User: How does a nanobody grip a site made largely of small side chains, exposed backbone and acidic groups? The target is a Gfo/Idh/MocA family protein from Alphaproteobacteria.

Target sequence: MTTWGLIGASTIAAEHMIGAFRSNGGQITSVLSADAERAERYAEAHGITRGMTSLEEMLADPGLDAVYISTTNEKHFAQAMAAIAAGKHVLCEKPLATTIGDA

Starting nanobody: EVQLVESGGGLVQAGGSLRLSCAASGSIFSISTVGWYRQAPGKQRVVVASISPVGYRAYSNSVKGRFTISRDNAKNTVYLQMNSLKPEDTAVYYCWLKRFDGPPYWGQGTQVTVSS

Here is the predicted structure of the unmutated complex.
């Protein structure tokens, strides 16, 4: 069973990806938002174990296998690189142009 | 198949320091993320810190700035240096190890008690 964390409390991604992860035998235990209230409400609305505001704390969890990144800001790449460095699988909503060119 | 043995726990006064060690058996330590959880009496087990194979360190907010995680791949050992200890740091500390795409392994835990 793959355990997912959501980076970004995205409504559009939630309509499809939460269901897809669960139907493939995965579970979702955390969601990250800069706004603590948004993270908590999103977690409650989607049956997610907890909302979080710290990426570092999310990535410190040995029970976390993978992250899904649904942010659209330029920090998307830095979040992916941190997750990779922390030993997590990464799935991005869509690639963004990087500061070093197309990846 | 991996065995983890924690050591270094004990009783210490508030403001003091302890260093935890966790030695791993087997050959997958250097390619694994390793770290620490803790469980205080009557509470859930919570994340403390981790360090990945490439040296990425992550800390919970409650210990950041006071605790330092490190690893020595030649000795198959992960360390947790705990400074400025507080009574709320009192817990059983569990070592863990997880290879990318592998199952997690857990130690038996070591008690840390911080008296005021």

Advisor: It has to fit closely against those small groups while giving the polar ones partners. Initially, the binder's CDR2 loop covers target Glu56, Ala60, Ala85 and Ala86, its framework meets the stretch from target Glu56 to Pro62, and CDR3 reaches target Pro62, Asp65, Gly87 and His89. Numbering is sequential along each chain, not by an antibody scheme. All structures and binding effects here are computed, not measured.

User: What does T33N do in the binder's CDR1?

Advisor: It ranks about the same as the start, which remains the baseline. Thr33 grazes target Ala86, and Asn33 also brushes Gly87, but such faint contacts apparently add little.

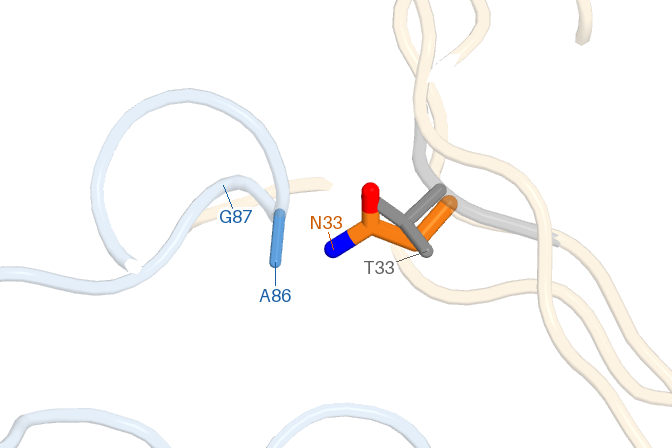
T33N beside target Ala86 and Gly87, with the old side chain gray, the new one orange and target residues blue. In every panel, a dashed line is a polar contact in that particular model; a bond that most other predictions lack is treated as absent in the text.

User: What about Y56F in CDR2?

Advisor: Predicted affinity decreases sharply, so Tyr56 stays. It rests against target Ala85 and Ala86, whereas the variant cannot be placed reliably. Phenylalanine lacks only the hydroxyl, which suggests that group matters, though the contacts do not show why.

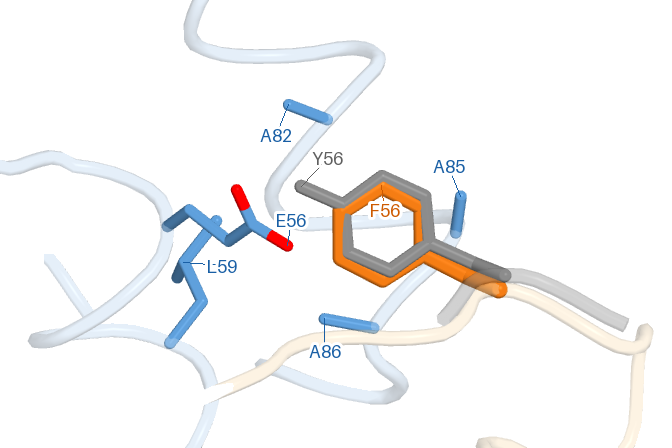
Y56F with target Glu56, Leu59, Ala82, Ala85 and Ala86.

User: And K98R in CDR3?

Advisor: This change is predicted to stabilize the complex, and it enters the baseline. Lys98 forms a salt bridge with target Asp65. Arg98 keeps it and adds a hydrogen bond to the backbone of target Pro62. Arginine's broad guanidinium group can serve both partners, which probably explains the gain.

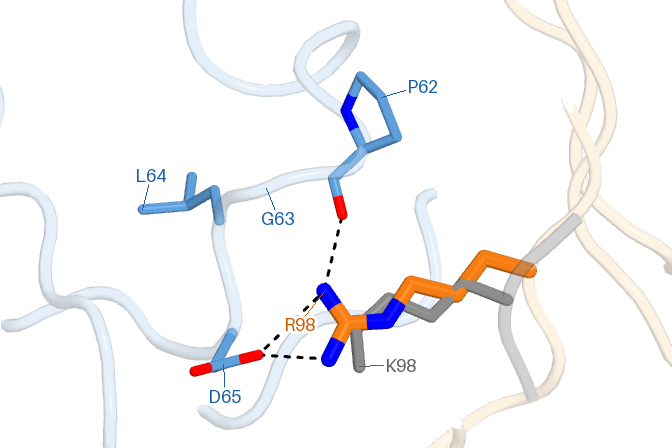
K98R with target Pro62, Gly63, Leu64 and Asp65.

User: How does V54W in CDR2 fare?

Advisor: It ranks worse than the baseline and is dropped. Val54 sits against Ala85 on a target helix, but the tryptophan variant has no dependable pose. The large indole may be hard to accommodate there.

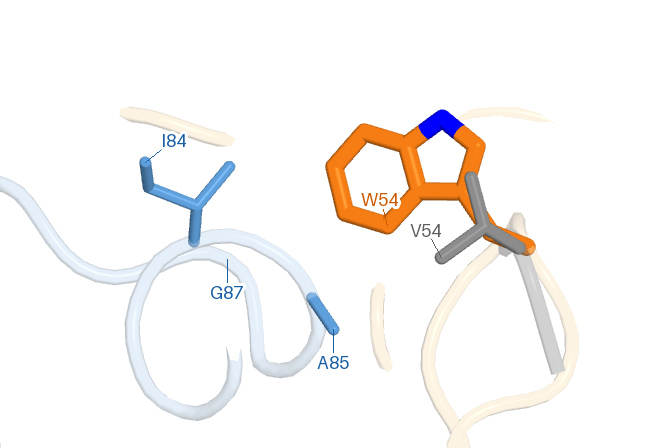
V54W with target Ile84, Ala85 and Gly87.

User: What happens with S50L, also in CDR2?

Advisor: The predicted effect is strongly negative, and Ser50 is retained. Serine lies against target Ala60, while the leucine variant's placement is uncertain. There may be too little room for a larger nonpolar group.

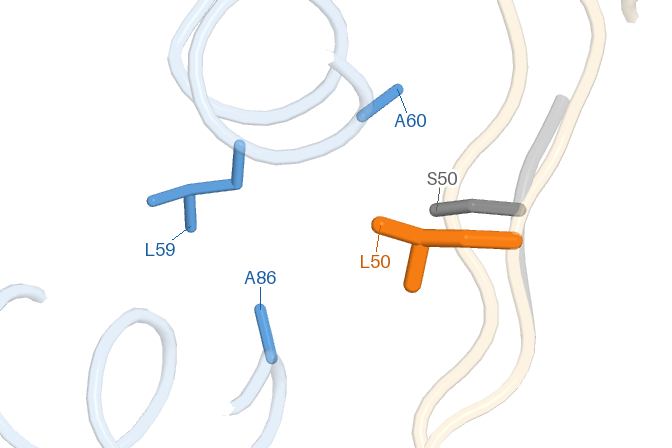
S50L with target Leu59, Ala60 and Ala86.

User: And V54N?

Advisor: The variant ranks far worse and is set aside. No trustworthy pose shows what replaces valine's contact with target Ala85. Asparagine is similar in size, but its polar amide is plausibly a poor partner for an alanine methyl group.

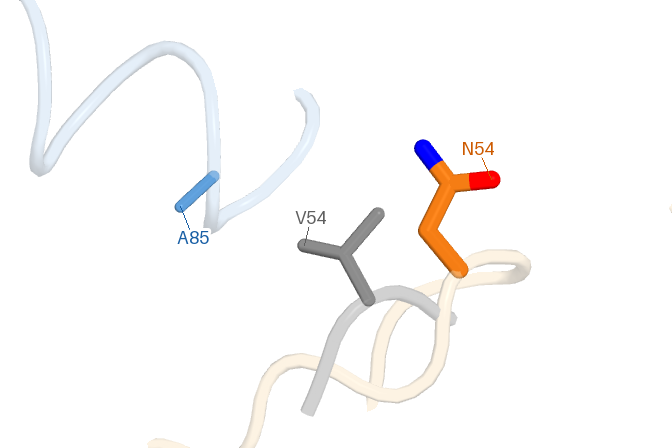
V54N beside target Ala85.

User: What does S50P do?

Advisor: It is predicted to destabilize the complex greatly, so the baseline holds. Ser50 touches target Ala60, but the variant's contacts cannot be assigned. Proline removes the hydroxyl and the backbone NH and restricts the chain, which could distort the start of CDR2.

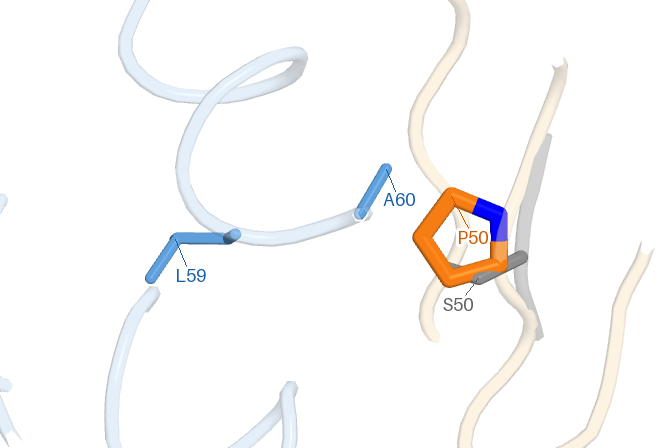
S50P laid onto the earlier design's pose, with target Leu59 and Ala60.

User: How about V54L?

Advisor: Predicted affinity decreases steeply, and Val54 stays against target Ala85. The variant has no convincing docked arrangement. Leucine is nonpolar too, but branches farther from the backbone, so shape seems to matter as well as hydrophobicity.

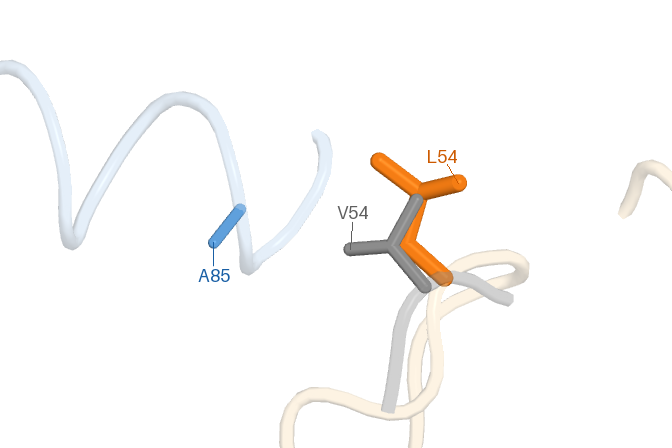
V54L beside target Ala85.

User: And Y56W?

Advisor: It ranks far worse and is not kept. In the current baseline, Tyr56 nestles among target Leu59, Ala82, Ala85 and Ala86, while the variant's position is unresolved. Since phenylalanine also fares badly, an aromatic ring alone appears insufficient for this nonpolar patch.

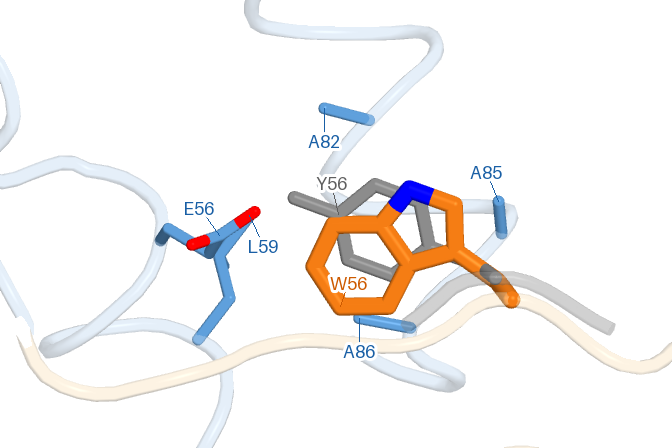
Y56W with target Glu56, Leu59, Ala82, Ala85 and Ala86.

User: What about P104L in CDR3?

Advisor: Predicted affinity increases greatly, and the change joins K98R in the baseline. Pro104 has no lasting contact with the target, whereas Leu104 presses against target Pro62. Covering that nonpolar ring is a likely source of the gain, although freeing the binder's backbone from proline could contribute.

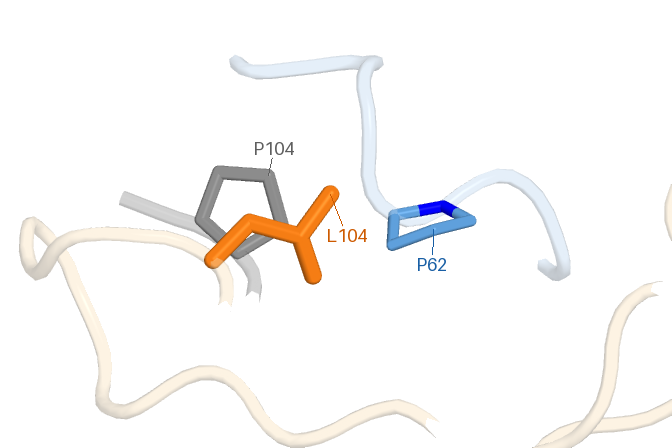
P104L beside target Pro62.

User: What does T33N do on this baseline?

Advisor: The predicted effect is neutral, so Thr33 remains. Its glancing contact with target Ala86 becomes a hydrogen bond from Asn33 to that residue's backbone. The bond may only repay the cost of taking those polar groups out of water.

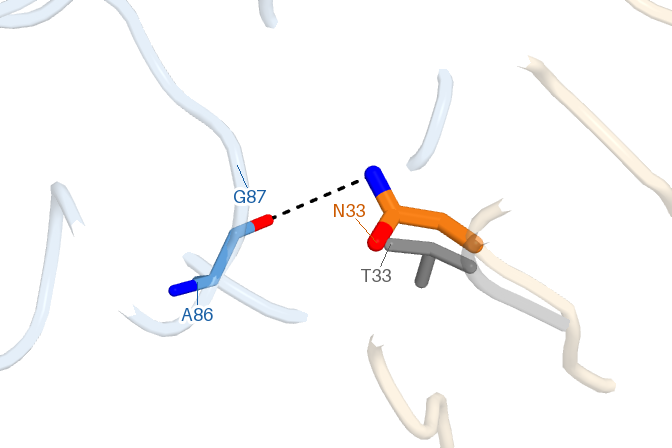
T33N with target Ala86 and Gly87.

User: And D101I in CDR3?

Advisor: This is predicted to destabilize the complex severely and is discarded. Asp101 hydrogen-bonds to target His89, which Ile101 only skims. Isoleucine cannot make that bond and seems to offer little in exchange.

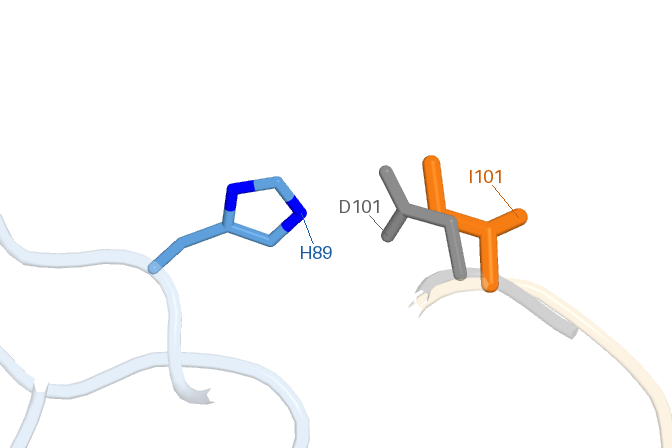
D101I beside target His89.

User: How does V54I compare?

Advisor: It ranks about level with the baseline, which keeps Val54. Both side chains rest on target Ala85. Both are nonpolar and branch at the beta carbon, a combination that tryptophan, asparagine and leucine lack and that this position appears to prefer.

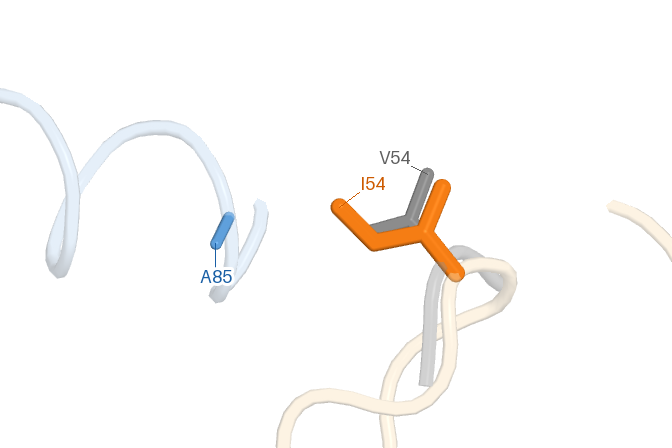
V54I beside target Ala85.

User: What happens with F100N in CDR3?

Advisor: Predicted affinity is essentially unchanged, and Phe100 stays. Its ring lies against target Gly87 and His89, which Asn100 scarcely reaches. Meanwhile binder Asp101 gains close contact with His89, perhaps offsetting the loss.

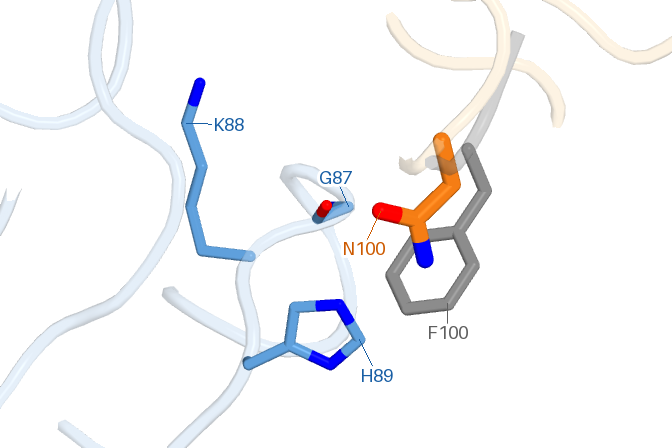
F100N with target Gly87, Lys88 and His89.

User: And D101L?

Advisor: The predicted effect is negative, so Asp101 is retained. Leu101 lies against target Asp65 and His89 but gives up the hydrogen bond to His89. That packing may explain why leucine costs less than isoleucine, while both results point to the value of the polar contact.

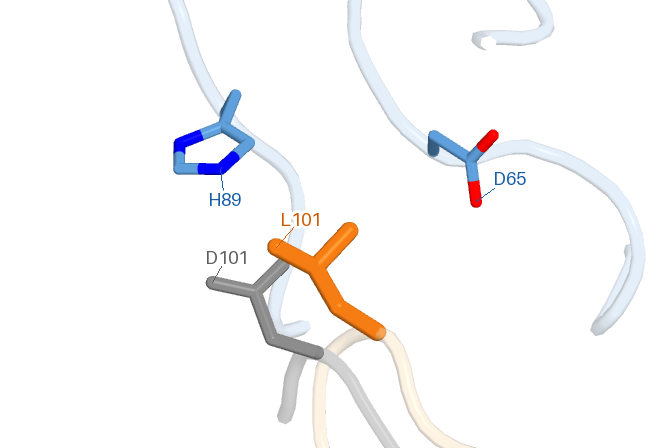
D101L with target Asp65 and His89.

User: What about S50I?

Advisor: The variant ranks far worse, leaving the baseline as it is. Ile50 touches target Ala60 as serine does, but binder Ala58 loses its own contact with that alanine. The extra bulk may push the neighboring part of CDR2 away.

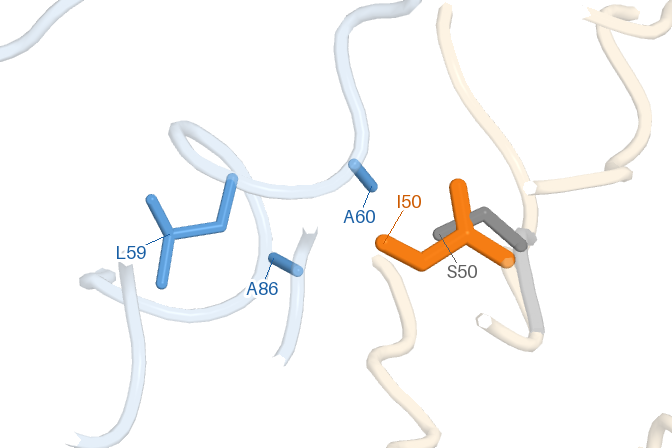
S50I with target Leu59, Ala60 and Ala86.

User: And F100M?

Advisor: Predicted affinity increases, and this variant becomes the baseline. Met100 keeps phenylalanine's contacts with target Gly87 and His89 and also reaches Lys88, while binder Asp101 gains packing against His89. A flexible thioether side chain may follow this target loop better than a rigid ring or a short amide.

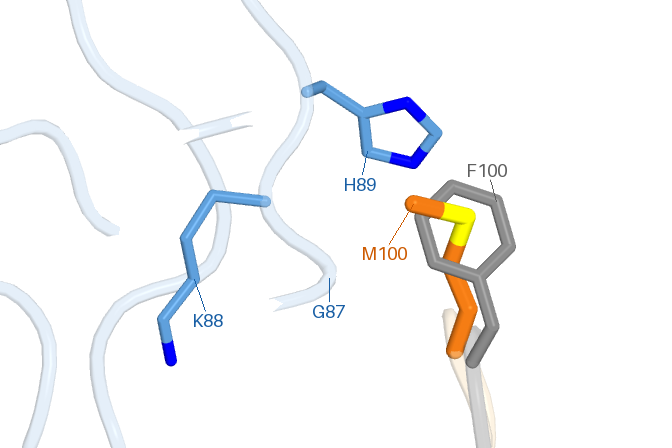
F100M with target Gly87, Lys88 and His89.

User: Which design ranks best overall?

Advisor: The one carrying K98R, F100M and P104L. It ranks far better than the start, and its interface is predicted with confidence.

Its sequence: EVQLVESGGGLVQAGGSLRLSCAASGSIFSISTVGWYRQAPGKQRVVVASISPVGYRAYSNSVKGRFTISRDNAKNTVYLQMNSLKPEDTAVYYCWLRRMDGPLYWGQGTQVTVSS

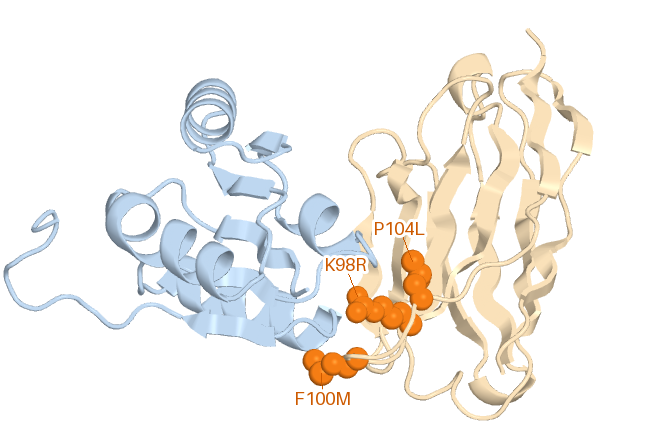
The whole final complex, with the target pale blue, the binder pale orange and the side chains changed by K98R, F100M and P104L as orange spheres.

User: What does this target want from a binder?

Advisor: Against the target's helices, the predictions favor a closely fitted CDR2: Tyr56 on the patch of target Leu59, Ala82, Ala85 and Ala86, valine or isoleucine at binder position 54, and a small serine at 50. The modelled interface also uses hydrogen bonds from binder Ser52, Tyr59 and Asn61 to target Ala85, Glu56 and Glu57 respectively, and a salt bridge from binder Lys64 to target Glu56, though no variant tests these.

Against the target's loops, they favor a CDR3 that mixes polar and nonpolar groups. Binder Arg98 pairs with target Asp65 and the Pro62 backbone, and binder Asp101 bonds to target His89. Flexible binder Met100 follows target Gly87 to His89, while binder Leu104 joins Tyr37 and Trp96 around target Pro62.

In the binder, the predictions disfavor leucine, isoleucine or proline at 50, tryptophan, asparagine or leucine at 54, phenylalanine or tryptophan at 56, and trading the carboxylate at 101 for a branched hydrocarbon.